The starting design is a 64-residue helical minibinder that lays its first two helices against a DUF192 domain-containing protein from a Candidatus Woesearchaeota archaeon.

Target sequence: MITNETKSKVLAKDVIICDNVWLSMRGLMFRKELQKGQALLIDLHKDRSAGIHMFFVNFPIDVIWLNSEKLVVESIEDVKPFTLKDPKKFARYILELPKGTLKQKPVSFGDRFTFGLR

Starting binder sequence: MSRAEEVFEIVERELEEAMKSGPLSEKERKGAKGFLAFVAKEMDLDEEELEEAQRLLQEVLDSQ

Structure prediction before any mutation:
Amino acid sequence: MITNETKSKVLAKDVIICDNVWLSMRGLMFRKELQKGQALLIDLHKDRSAGIHMFFVNFPIDVIWLNSEKLVVESIEDVKPFTLKDPKKFARYILELPKGTLKQKPVSFGDRFTFGLR
Amino acid sequence: MSRAEEVFEIVERELEEAMKSGPLSEKERKGAKGFLAFVAKEMDLDEEELEEAQRLLQEVLDSQ
């Protein structure tokens, strides 16, 4: 379960975890569109450059970048298929969410998240 | 094997999946080049290694 604790909002209850290099590179490639309440969580295991790609991902997503303290450092709505996005700041965690999640449940820089899975 | 070949093989494996539906579209060919650049960056390839990986990919794309 992925929760914005600062705003008391649950963003996802069904979480796909990518915690190694291979899973992280593949990400959402060749998957069906994320459904409401689903998220893909990438754990890079340290604050680092945290770019994403949308190659062979055929649906748009919303993205949140979190540092090692699980604080929001950046977010982007409506990341289109076949694009690249590089956050300006280092991050450890990347949350990929259905398009529209951030419109309904906005986040602010410095919001604190918790993960109910680990 | 070289680091360039490792990057190319990661990309080629994913391209084989995409090519099961037929030859790659122009958008997919551009996507393959973009994905290779992403993987090369993640594997910290230098300029020479990246150029070799791109050459290997181009050979596959040219064979279609």

On binder helix 1, I10 meets target W22, E14 forms a salt bridge with target R26, and A18 rests on target F30. On helix 2, F35 and F38 cover a largely hydrophobic patch around target M25, H53 and F55, while K41 and E42 pair with target D86 and R48, respectively.

All structures and binding outcomes here are computed predictions, not measurements. Each mutant is built on the best design so far, the baseline, and compared with it. Residues belong to the binder unless marked as the target's.

How does the A18Y, G34I, F35I mutant bind compared with the starting design?

Prediction: More weakly. The mutant has no reliable bound position. Beforehand, A18 touches target F30, G34 grazes target F55, and F35 lies against target M29, H53 and F55. Crowding at the small residues or loss of the aromatic ring could be responsible.

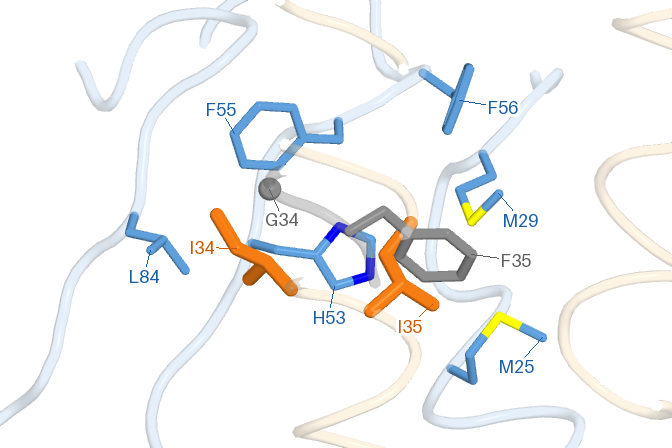
F35I and G34I near target M29, H53 and F55, with old side chains gray, new ones orange and target residues blue. The close-ups each come from a single predicted structure, whose polar contacts are dashed; the description keeps to bonds found in a majority of the models.

What is the binding outcome of E28F, F35Y and F38V?

Prediction: An improvement, and this becomes the baseline. F28 keeps the contact with target F56, plausibly a better partner for a ring than for a carboxylate. Y35 keeps its predecessor's neighbours. V38 holds target H53 but trades target M25, G51 and I52 for F55, and K41 loses its salt bridge. No single mutation can take the credit.

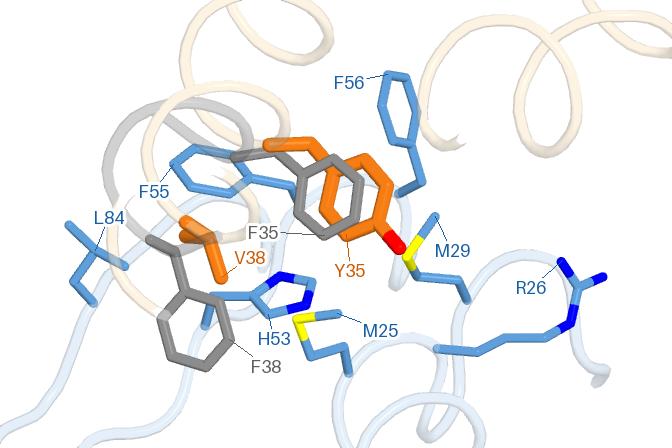
F35Y and F38V beside target M25, M29, H53 and F55.

Tighter or looser binding after I10F and Y35F?

Prediction: Much tighter, and both mutations are carried forward. F10 keeps target W22 and also reaches target M25. Position 35 sheds its hydroxyl and picks up the same methionine. The rings probably enclose that flexible, nonpolar side chain more fully.

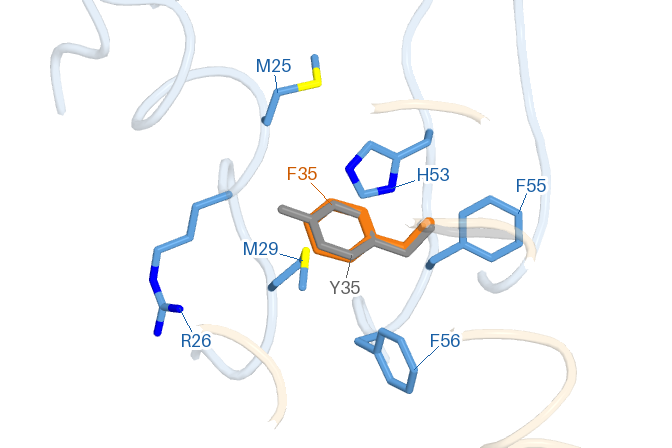
Y35F among target M25, M29, H53 and F55.

What effect do F10L and G31T have on binding?

Prediction: Strongly unfavourable, with no dependable pose. Leucine removes the ring that lies against target W22 and M25. Threonine adds a branched side chain where G31 just skims target F55, F56 and F82, and there may be no room for it.

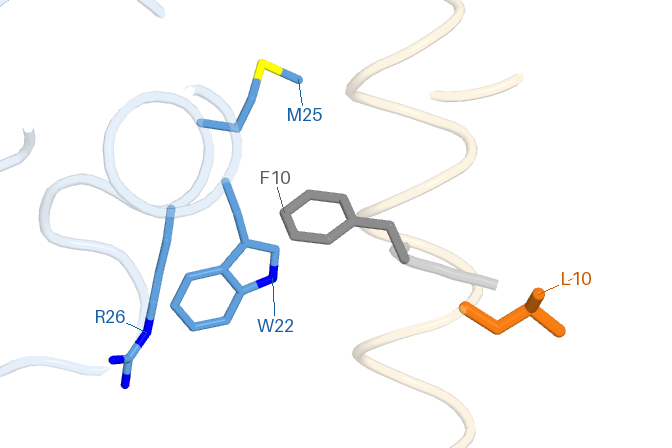
F10L beside target W22, M25 and R26.

How does the L24F, K27R, K41R mutant compare with the baseline?

Prediction: It binds about equally, so the baseline stays. Loop position 24 makes no lasting target contact, and R27 touches target F82 as lysine does. R41 gains a salt bridge to target D86 while F35 loses target F55, changes that may offset each other.

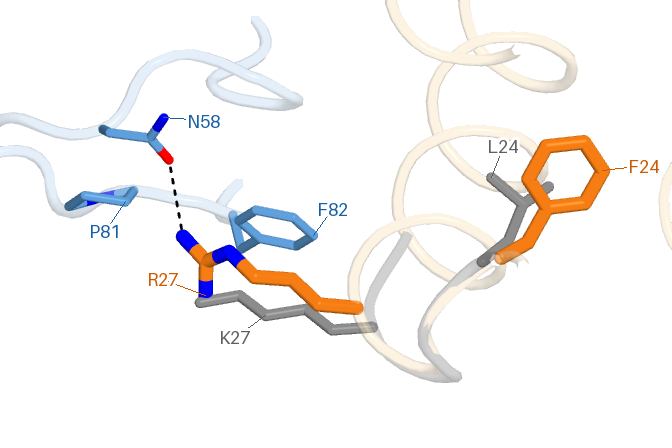
K27R and L24F with target N58, P81 and F82.

What happens to binding with K27R, L36V and V38F?

Prediction: A reduction. F38 exchanges target F55 for M25, G51 and I52, and K41 regains its salt bridge, while E42 loses target V21. Position 27 stays on target F82, and position 36 stays out of the interface. These contacts do not readily explain the decline.

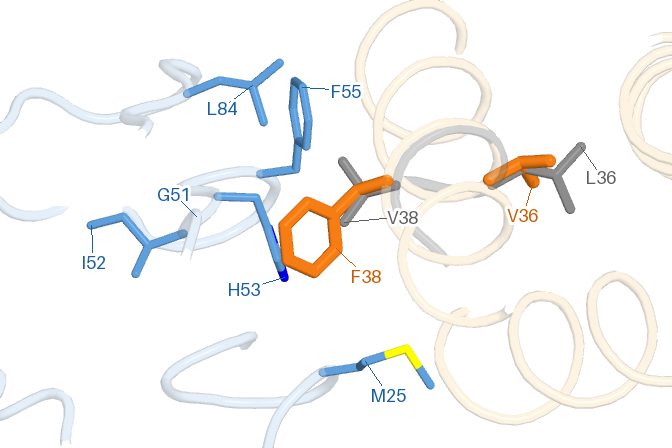
V38F and L36V with target M25, G51, I52 and H53.

Is binding tighter or looser with L15Q, G31A and A32S?

Prediction: Far looser, and the binder cannot be placed with confidence. Glutamine puts a polar amide where L15 nestles against target F30 and F56. G31 and A32 both brush target F56, so even modest growth there might crowd it.

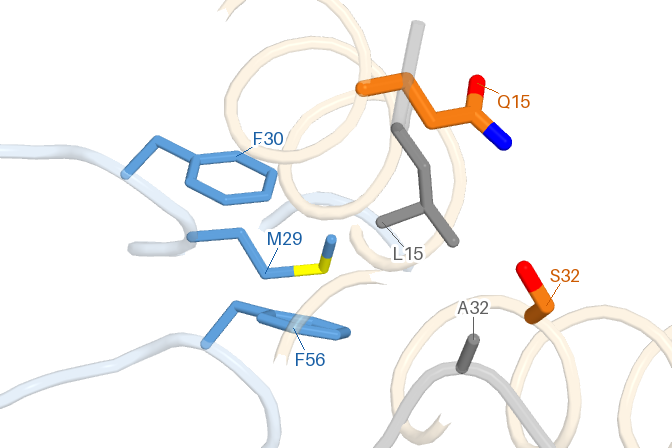
L15Q and A32S, laid onto the earlier design's pose, near target M29, F30 and F56.

How do G34L, V38F and K41R affect binding?

Prediction: Favourably, and all three join the baseline. L34 presses against target F55, which glycine hardly reaches. F38 spans target G51, I52, H53 and L84, R41 pairs with target D86, and M43 gains target M25. V38F and K41R each appear earlier without a gain, so the benefit may come from L34 or from the combination.

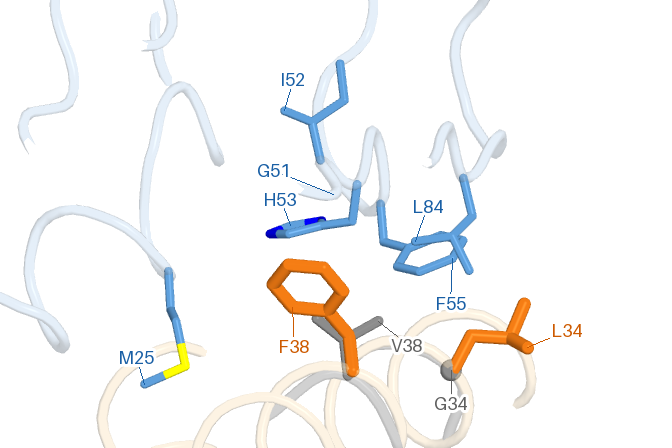
V38F and G34L beside target G51, I52, H53, F55 and L84.

How does the L24F, K27R, L36V mutant bind relative to this baseline?

Prediction: Much more weakly. Positions 24 and 36 remain without steady target partners, and R27 keeps target F82. F35 loses target F55 while F38 gains target M25. This suggests a shift along helix 2, but hardly accounts for so large a drop.

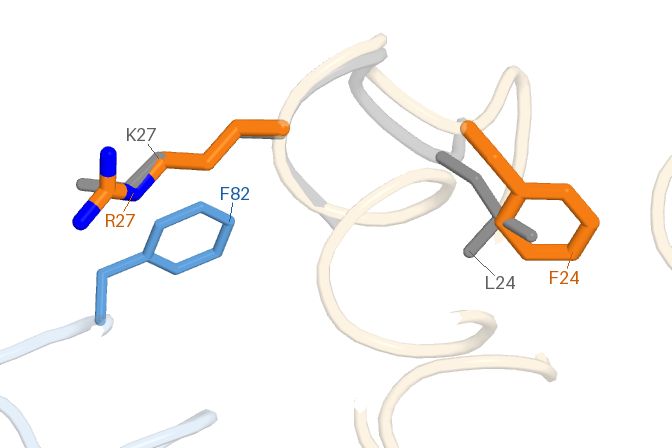
K27R and L24F with target F82.

What is the outcome of L15I, A32V and V39L?

Prediction: A large reduction, leaving no trustworthy pose. In the baseline, L15 meets target F30 and F56, A32 grazes target F56, and V39 touches target M25. All the replacements are hydrophobic, so the likely problem is size or branching.

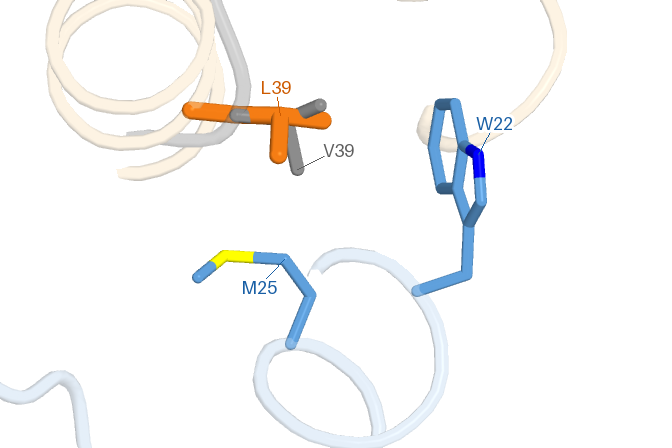
V39L near target W22 and M25.

Tighter or looser with just L24F and K27R?

Prediction: Much looser. Position 24 still has no regular target partner, and position 27 slips from resting on target F82 to skimming it. That small change explains little. The same pair is tolerated alongside K41R in an earlier baseline, so its cost seems to depend on context.

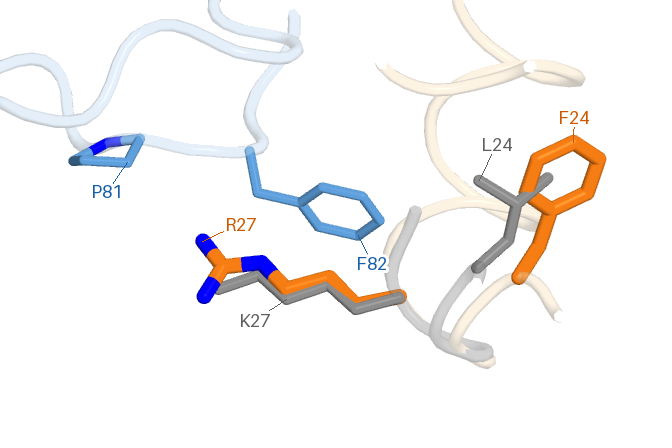
K27R and L24F with target P81 and F82.

What is the effect of F10I and K27R?

Prediction: Binding suffers greatly. I10 retains target W22 but loses target M25, as does M43, while R27 stays on target F82. Thinner packing around the methionine is a plausible cause, though K27R may share the blame.

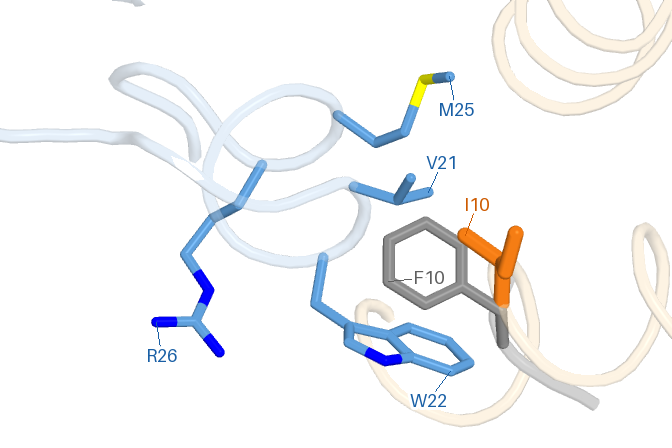
F10I beside target V21, W22, M25 and R26.

How does the E14W, L34Y mutant compare with the baseline?

Prediction: It binds far more weakly. W14 touches target R26, M29 and F30 but cannot form glutamate's salt bridge. Y34 stays on target F55. Despite new contacts elsewhere, L15 loses target F30 and F56, suggesting that the added bulk disturbs the seating of helix 1.

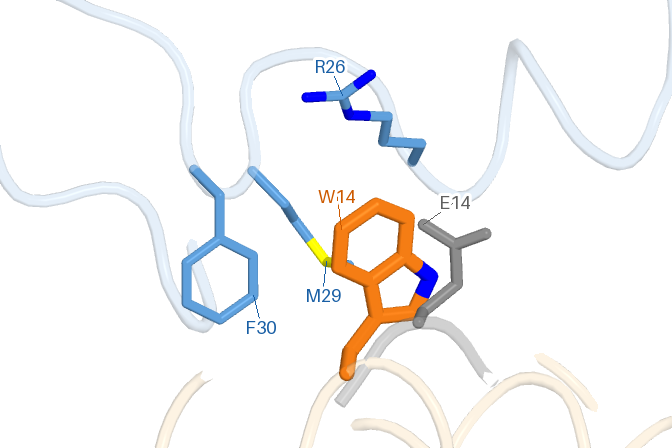
E14W near target R26, M29 and F30.

What becomes of binding with L24F, L34G and L36V?

Prediction: It weakens. Without the leucine side chain, position 34 only grazes target F55, which probably leaves that ring less buried. Target M25 loses M43 and gains F38. Positions 24 and 36 have no sustained target contact before or after.

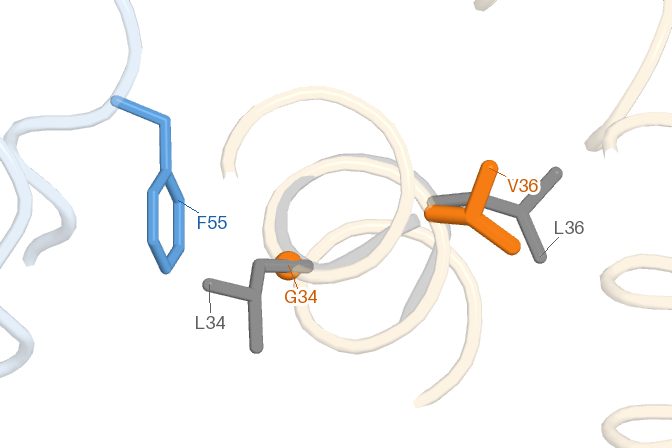
L34G and L36V with target F55.

Tighter or looser after L34G, L36V and L57M?

Prediction: Looser. The packing from position 34 onto target F55 again fades, while neither position 36 nor position 57, on helix 3, engages the target. This supports a role for L34, although both this mutant and the previous one also carry L36V.

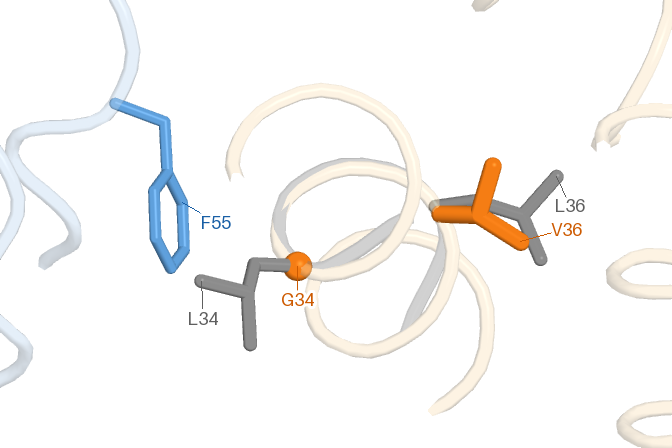
L34G and L36V shown alongside target F55.

What do E14A, F28L and E42K do to binding?

Prediction: They are strongly unfavourable. The salt bridges to target R26 and R48 disappear. A14 instead touches target F30 and F56, which L15 loses, and L28 meets target F56 and F82. K42 hydrogen-bonds to the backbone of target S49, probably poor compensation for reversing a charge near an arginine.

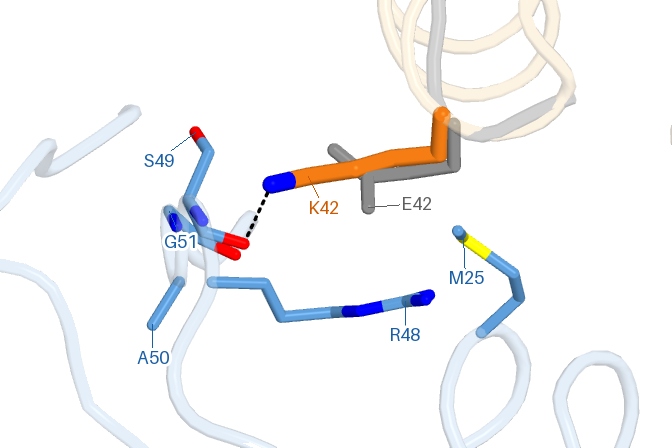
E42K beside target M25, R48, S49 and G51.

How well does the F10I, L34G, F35Y mutant bind?

Prediction: Much more weakly than the baseline. I10 and Y35 keep the partners of the residues they replace, but G34 scarcely reaches target F55, and M43 loses target W22 and M25. Smaller side chains and an added hydroxyl may suit this nonpolar surface less well, even where contacts persist.

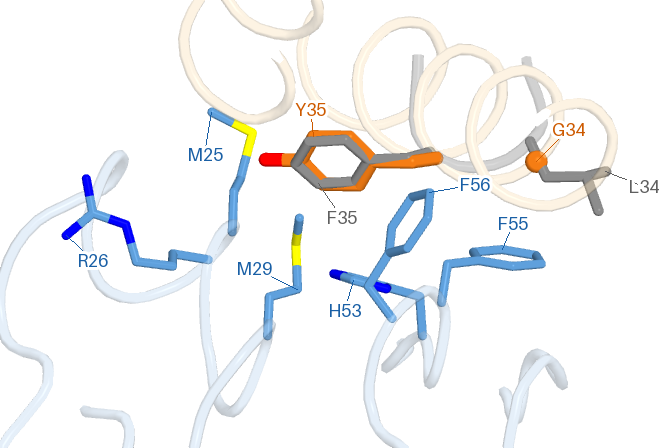
F35Y and L34G near target M29, H53 and F55.

What is the binding outcome of F28E and L57M?

Prediction: A reduction. E28 still touches target F56, and position 57 remains outside the interface. The contacts alone give no explanation, but a charged carboxylate is likely a poorer match for that aromatic ring than phenylalanine is.

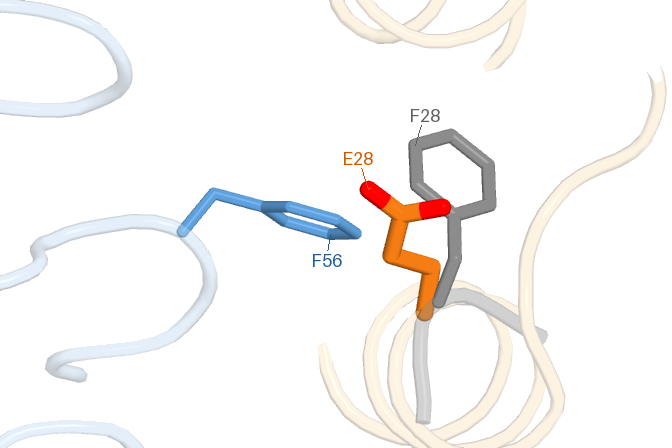
F28E beside target F56.

Is binding tighter or looser after L15V, L34M and M43F?

Prediction: Far looser. The shorter V15 no longer reaches target F30 or F56, and position 43 leaves target W22 and M25 for target V21. M34 keeps target F55. Lost hydrophobic packing on both helices is the probable cause.

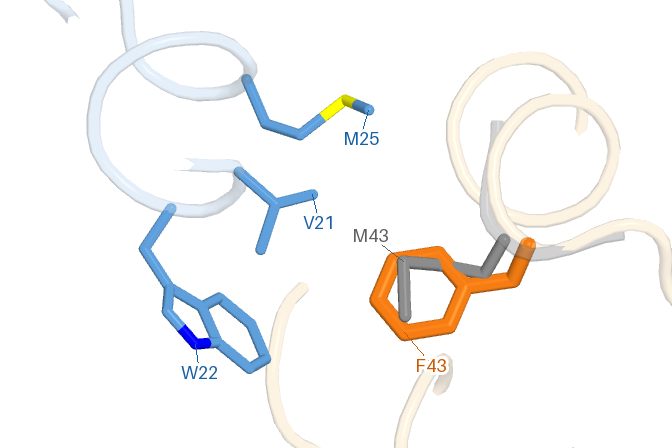
M43F near target V21, W22 and M25.

The best design overall is the baseline established by G34L, V38F and K41R, and it is predicted to bind far better than the start. Positions 35 and 38 have both returned to phenylalanine, so its net mutations are I10F, E28F, G34L and K41R.

Final binder sequence: MSRAEEVFEFVERELEEAMKSGPLSEKFRKGAKLFLAFVAREMDLDEEELEEAQRLLQEVLDSQ

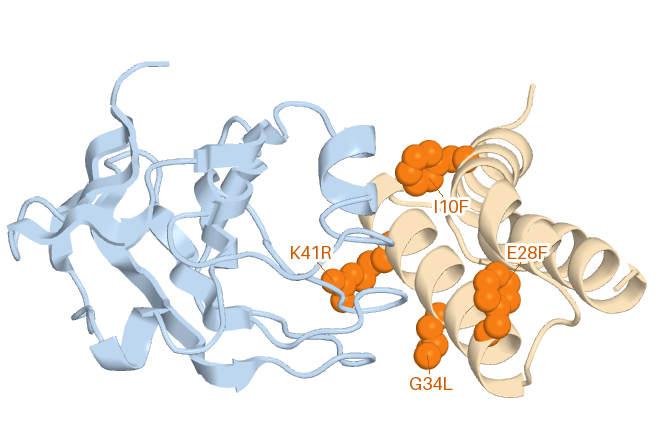
The final complex, with the target pale blue, the binder pale orange and side chains that differ from the start as orange spheres.

Against this target, the predictions favor a broad hydrophobic face with matching charges. Phenylalanine suits position 10 against target W22 and M25, position 28 against target F56, position 35 against target M29, H53 and F55, and position 38 against target G51, I52, H53 and L84. Leucine suits position 15 against target F30 and F56, and position 34 against target F55. V39 and M43 add nonpolar cover for target M25. The acidic E14 and E42 pair with target R26 and R48, and the basic R41 with target D86.

Because the mutations come in groups, the warnings are inferences. The predictions favor keeping positions 18, 31 and 32 small, and leaving L24, K27 and L36 alone. They disfavor shrinking F10 or L34, placing polar or beta-branched residues at position 15, and removing the acids that face the target's arginines.